User: The target is a nucleoid-associated protein from Rhodococcus: MSEHDMDAIVGRATEQVNLLEEALAGLQAIKARASSESDQVTAEVDGNGTLTGLWMDDSISTLDARTLATMITNTTQEAARLATEQRTRVMTTLQDGFGKV

The starting minibinder is: SIKEELEEAAEEITRRYVNYVREASDDELIIILEFYLEGIREFVASPAQDRALEEFKELVEIAESRKYKTPEAREAVASLRRSYEEVAREAAQ

In silico complex, binder last:
């Protein structure tokens, strides 16, 4: 094995782990937001769909509890759907970059 | 020597992969292991490759023990097992 051959092997292996690390950092950075149709509720989730933020306009005081609970649930679910979509894009980009080294 | 330098590089890259496994979610684990296995392929005919394959076998077993929500994730783990077996066979030649 020549020094050039070793450098190439190490270079490819290093590039692979660098690509993975960038993707994992991208997953850790995912934040997805959605708002209800009335903009009274906004939810934010992370890349795992965990709720990381919830904001409500003062006008929610005019809503009964069941209506508000449904609005929060639906808004949170939409934020989670968007987070899943972002995860899919990160994973697809990673798979595309993997084949090109 | 060149062999010693290759061995040290292989061990460092292996440590980077293993460190990510510790905190990985289920879908992250599968992709980390896919990348790790391809890295193992690069270090042909080295003691580091043999050690990494032994360690990798245990990680595949951990991946197989997890409960996945989708058929796609379960298929990805089955595919990872097959890929591991292929690399282990090639390393033994």
């Amino acid at each position: 094995m020549s020094e050039h051959d070793m450098d190439a092997i190490v270079g490819r292996a290093t590039e692979q782990v660098n690509l993975l690390e960038e993707a994992l950092a991208g997953l850790q950075a995912i934040k997805a937001r959605a708002s209800s149709e009335s903009d009274q509720v906004t939810a934010e989730v992370d890349g795992n769909g965990t709720l990381t933020g919830l904001w409500m306009d003062d006008s929610i005081s005019t809503l009964d509890a069941r209506t508000l609970a449904t609005m929060i649930t639906n808004t949170t679910q939409e934020a989670a759907r968007l987070a899943t979509e972002q995860r899919t894009r990160v994973m697809t980009t990673l798979q595309d970059g993997f084949g090109k080294v | 020597s060149i062999k010693e330098e290759l061995e040290e590089a292989a061990e460092e890259i292996t440590r980077r992969y293993v460190n990510y496994v510790r905190e990985a979610s289920d879908d992250e684990l599968i992709i980390i292991l896919e990348f790790y296995l391809e890295g193992i392929r690069e270090f042909v005919a080295s003691p580091a490759q043999d050690r990494a394959l032994e360690e990798f076998k245990e990680l595949v077993e951990i991946a197989e023990s997890r409960k996945y929500k989708t058929p796609e994730a379960r298929e990805a783990v089955a595919s990872l097992r097959r890929s591991y077996e292929e690399v282990a066979r090639e390393a033994a030649q």

Advisor: Every structure and binding outcome here is predicted, not measured.

User: Does changing the binder's Phe35 to Asn reduce its affinity?

Advisor: Yes, predicted affinity falls sharply. Phe35, in the binder's second helix, rests against the target's Gln16, Leu20, Leu94 and Phe98. The mutant cannot be placed reliably on the target, so its contacts are unknown, but a short, polar side chain probably suits this largely nonpolar patch poorly. The starting design remains the baseline.

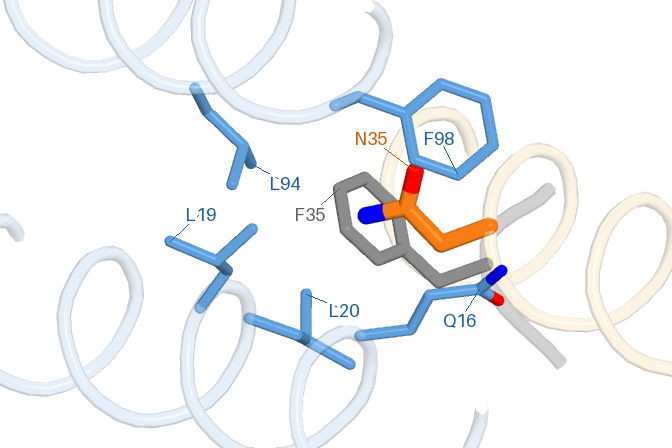
Phe35 to Asn, overlaid on the starting pose, with the old side chain gray, the new one orange and target Gln16, Leu20, Leu94 and Phe98 blue. Each close-up shows one of several predicted models, with close polar atoms joined by dashes; the text follows the consensus of the predictions, so the two can differ.

User: Does Tyr20 to Leu give the target a stronger partner than the baseline?

Advisor: Yes, a stronger partner is predicted. This first-helix position gives up a hydrogen bond to target Glu21, still touches Glu21 and Leu24, and adds the target's own Leu20. A compact aliphatic side chain may fit these leucines better, though contacts also shift elsewhere. This mutant becomes the baseline.

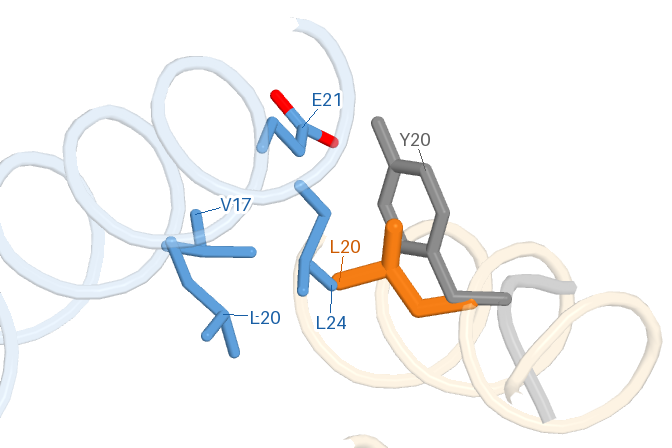
Binder Tyr20 to Leu, with target Val17, Leu20, Glu21 and Leu24.

User: On this baseline, does Phe35 to Asn do anything to binding?

Advisor: Yes, it greatly weakens predicted binding. Asn keeps target Leu20 and Phe98 but loses Gln16 and Leu94, and binder Glu38 leaves Phe98. Asn probably offers too little nonpolar surface, so Phe35 stays.

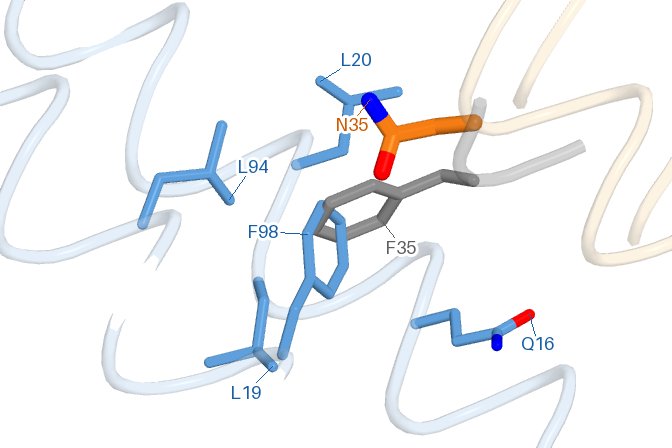
Phe35 to Asn, with target Gln16, Leu20, Leu94 and Phe98.

User: After Glu5 to Val, how well does the binder bind?

Advisor: About as well as before, by prediction. Both side chains lie against target Met6 from the first helix, which suggests this contact needs no charge. Binder Leu6 also reaches target Ile9, without evident benefit. The baseline stands.

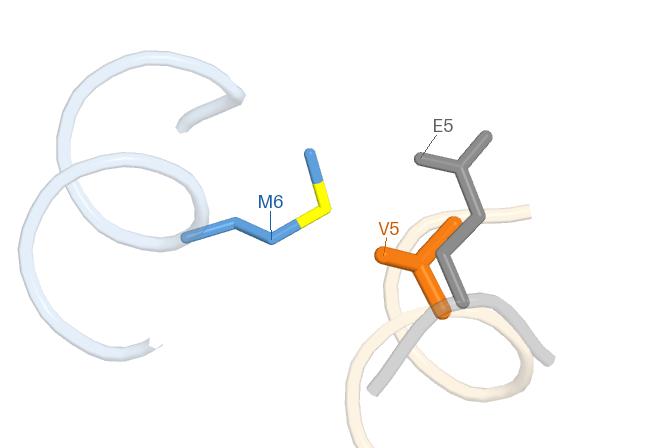
Glu5 to Val, beside target Met6.

User: Does Ser46 to Thr strengthen or weaken the complex?

Advisor: It is predicted to do neither. This loop position touches target Met1 with or without the extra methyl group, and binder Glu42 loses target Ile9 at no apparent cost. Ser46 stays.

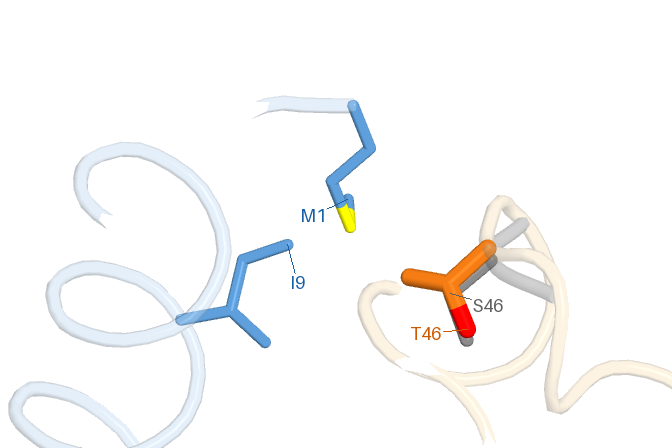
Ser46 to Thr, with target Met1 and Ile9.

User: Evaluate Glu5 to Arg against the baseline.

Advisor: It is expected to match the baseline. Arg keeps target Met6 and adds salt bridges to target Glu3 and Asp7, while binder Glu34 gains target Phe98. The new charge pairs may only repay the cost of shedding water and fixing a flexible side chain. The change is not kept.

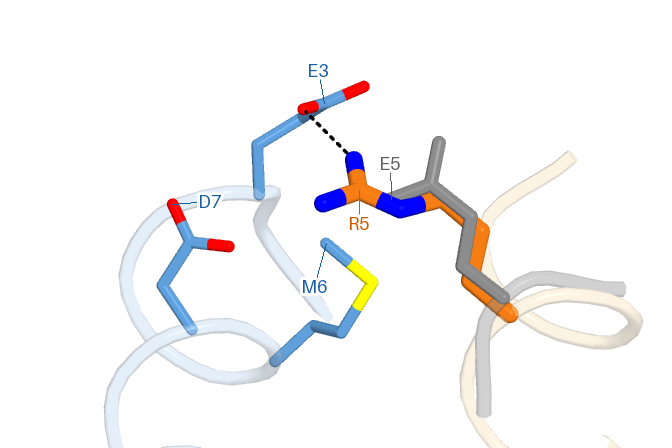
Glu5 to Arg, with target Glu3, Met6 and Asp7.

User: Does Glu42 to Ala reduce affinity?

Advisor: No, computed affinity seems steady. This second-helix position still touches target Ile9 but loses its salt bridge to target Arg12. Binder Glu38 pairs with Arg12 instead, which may compensate. The baseline keeps Glu42.

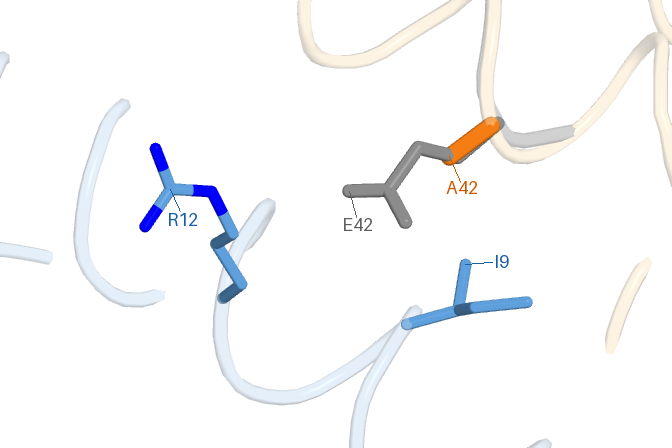
Glu42 to Ala, with target Ile9 and Arg12.

User: Does Glu5 to Tyr make a stronger partner for the target?

Advisor: No, an equivalent one is predicted. The ring reaches target Val10 as well as Met6, while binder Ile2 loses target Ser2. Position 5 appears tolerant of very different chemistry, and Glu5 stays.

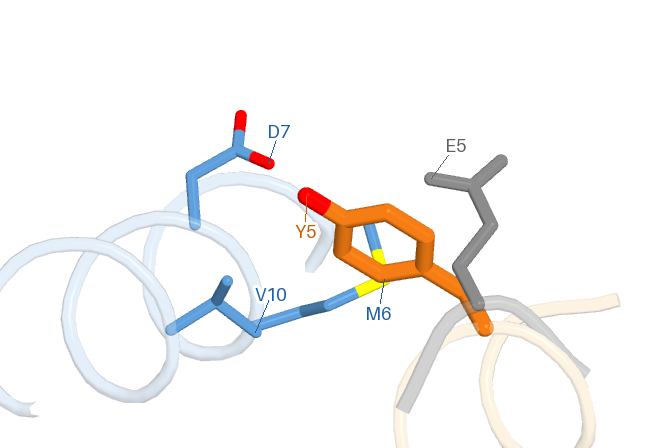
Glu5 to Tyr, with target Met6, Asp7 and Val10.

User: Does Glu34 to Trp affect binding at all?

Advisor: Not really, it is modelled as neutral. Glu34, in the second helix, only grazes target Phe98, and Trp only brushes target Gln95. The large ring probably finds little to bury itself against, and it is not carried forward.

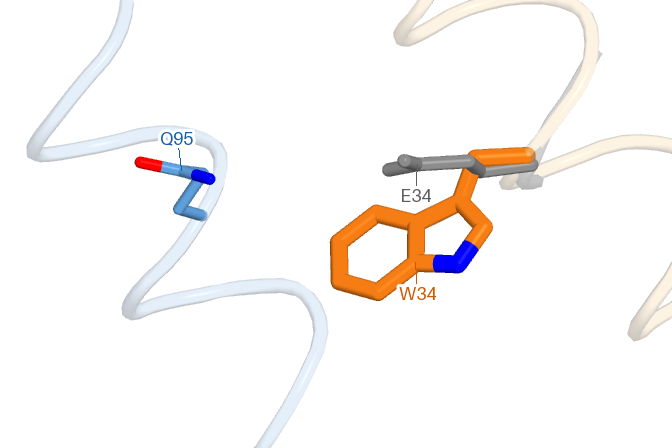
Glu34 to Trp, near target Gln95.

User: How well does the binder bind after Asp27 to Asn?

Advisor: Predicted binding is about the same. Removing this second-helix charge breaks the salt bridge to target Arg87 and leaves Asn without a lasting contact, while binder Ile31 gains target Leu20. That bridge seems dispensable here. The baseline is unchanged.

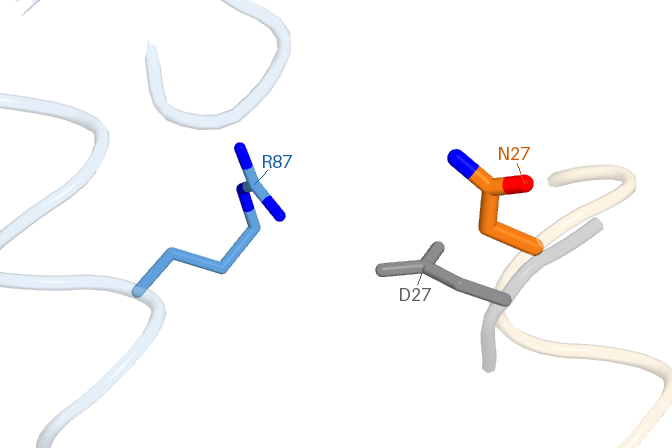
Asp27 to Asn, near target Arg87.

User: Does Glu28 to Leu strengthen or weaken the complex?

Advisor: It strengthens the modelled complex. This second-helix position loses its salt bridge to target Arg87 but stays against target Leu24 and Leu27, which probably prefer a hydrocarbon neighbour to a carboxylate. Elsewhere, binder Glu23 gains target Leu24 and a hydrogen bond to Gln28, binder Glu38 trades target Phe98 for a hydrogen bond to Gln16, and binder Ile32 leaves target Leu24. The baseline now carries both Leu20 and Leu28.

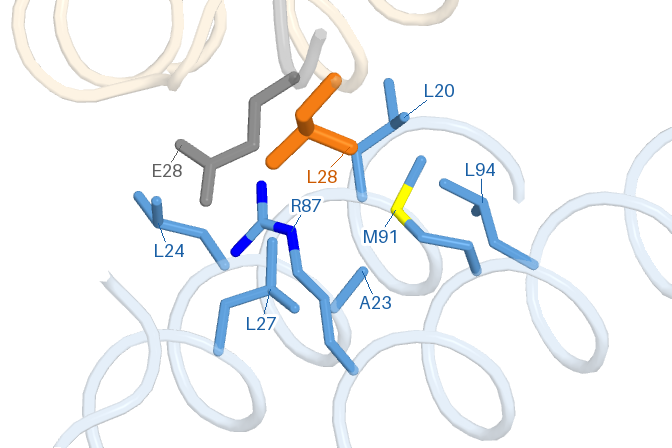
Glu28 to Leu, with target Leu24, Leu27, Arg87 and Met91.

User: Evaluate how Phe35 to Tyr compares with the baseline.

Advisor: The two are predicted to be about level. Tyr keeps target Gln16, Leu20 and Phe98 but loses Leu94, and binder Glu38 loses its hydrogen bond to Gln16. The retained ring probably covers enough of the patch. The change is not adopted.

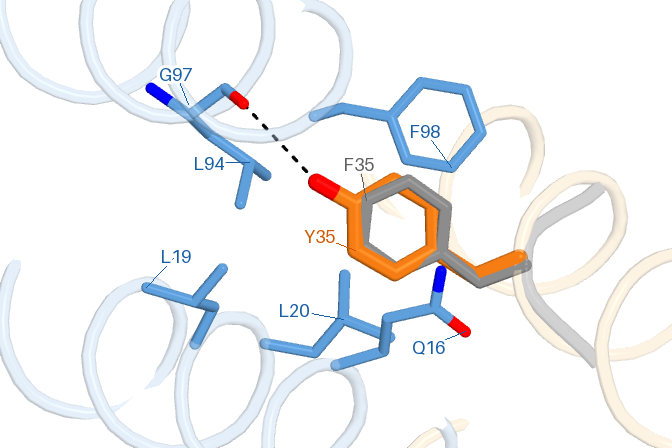
Phe35 to Tyr, with target Gln16, Leu20, Leu94 and Phe98.

User: Does Ile32 to Tyr lower affinity for the target?

Advisor: Yes, predicted affinity decreases. Either side chain meets target Leu20 from the second helix, but with Tyr, binder Glu23 and Leu28 lose target Leu24, and binder Ile31 loses target Leu94. The bulkier ring may disturb the surrounding packing. Ile32 stays.

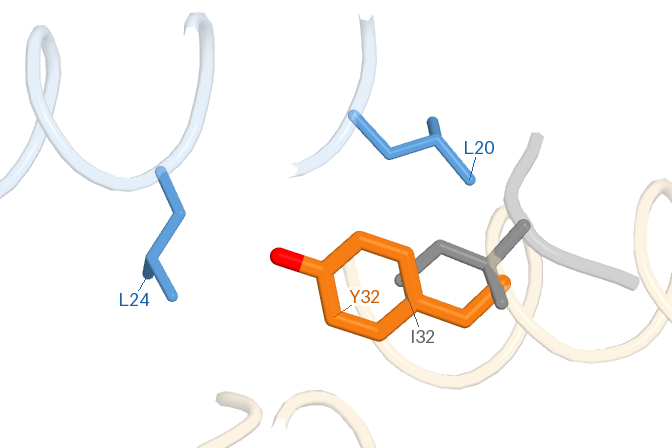
Ile32 to Tyr, with target Leu20 and Leu24.

User: Check whether Tyr17 to Phe gives the target a stronger partner.

Advisor: No, a weaker one is predicted. The ring, in the first helix, still lies on target Val17 and Leu20. Binder Ile13 gains target Val10, but binder Ile2 loses target Met1, Ser2 and Met6. The hydroxyl seems to matter, although the local contacts do not show why. Tyr17 stays.

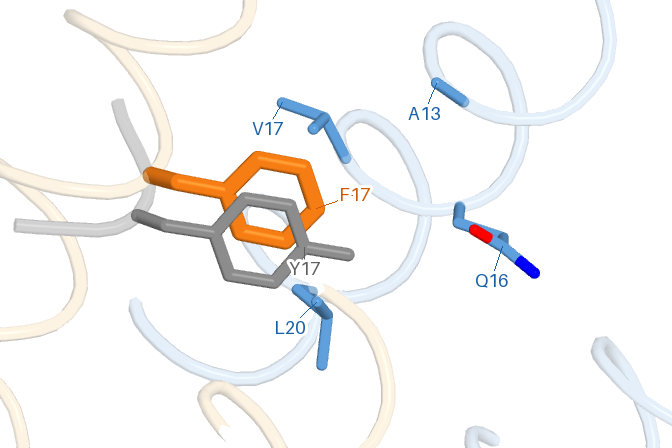
Tyr17 to Phe, with target Ala13, Gln16, Val17 and Leu20.

User: Does changing the binder's Leu20 to Phe do anything to binding?

Advisor: Yes, computed binding is much weaker. Phe touches the same target residues, Leu20, Glu21 and Leu24, but binder Ile2, Ile13 and Glu23 lose target Met1, Thr14 and Leu24, respectively. Since Tyr also trails Leu here, an aromatic ring may keep the helices from settling together. The baseline keeps Leu20.

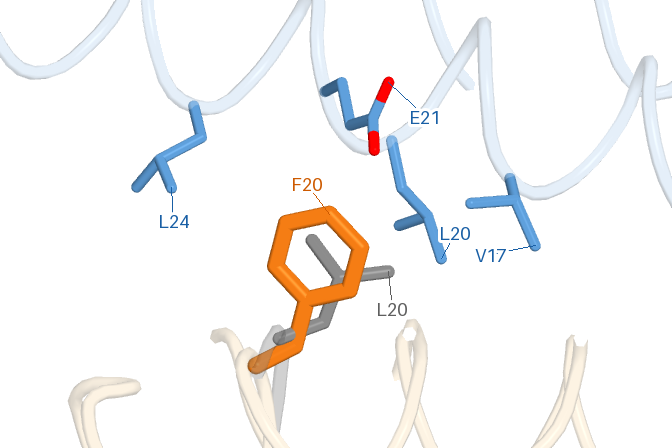
Binder Leu20 to Phe, with target Val17, Leu20, Glu21 and Leu24.

User: After Phe35 to Lys, how well does the binder bind?

Advisor: It is predicted to bind better than before. Lys keeps target Leu20 and Phe98 and gives up Gln16 and Leu94. Binder Ile31 gains target Phe98, while binder Glu38 loses its hydrogen bond to Gln16. Asn touches the same target residues on an earlier baseline and fares far worse, so those contacts alone do not explain the gain. Lysine's long carbon chain may supply nonpolar surface that Asn lacks, with its charge left in water. This mutant becomes the baseline.

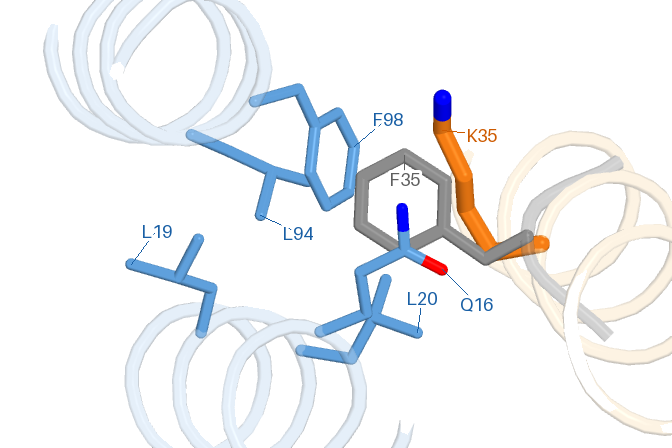
Phe35 to Lys, with target Gln16, Leu20, Leu94 and Phe98.

User: Which design ranks highest overall?

Advisor: The one combining Tyr20 to Leu, Glu28 to Leu and Phe35 to Lys. Its predicted binding is far better than the starting design's, and its interface is modelled with confidence.

Its sequence is: SIKEELEEAAEEITRRYVNLVREASDDLLIIILEKYLEGIREFVASPAQDRALEEFKELVEIAESRKYKTPEAREAVASLRRSYEEVAREAAQ

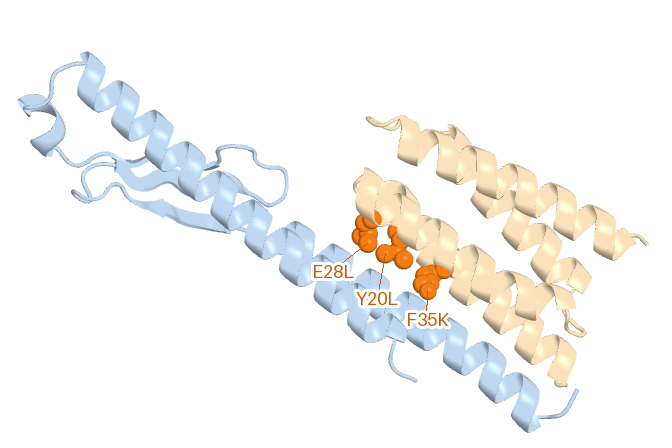
The whole final complex, with the target pale blue, the binder pale orange and the side chains that differ from the start as orange spheres.

User: What does this target want from a binder?

Advisor: The predictions favor two helices covering its nonpolar surface around Val17, Leu20, Leu24, Leu27, Met91, Leu94 and Phe98. Binder positions 17, 20, 28, 31, 32 and 35 form that core. The preferred residues are Tyr over Phe at 17, Leu over an aromatic at 20, Leu over Glu at 28, and Ile over Tyr at 32. Position 35 favors a side chain with substantial carbon surface, with Lys ahead of Phe and Tyr. Binder Ile31, along with Ile2, Arg16 and Phe43 outside the core, makes contacts too, but these positions are untested.

The predictions are indifferent to the changes tried at binder positions 5, 27, 34, 42 and 46, including those that add or remove salt bridges. They argue against aromatic bulk at 20 and 32, removing the hydroxyl at 17, and a short, polar Asn at 35.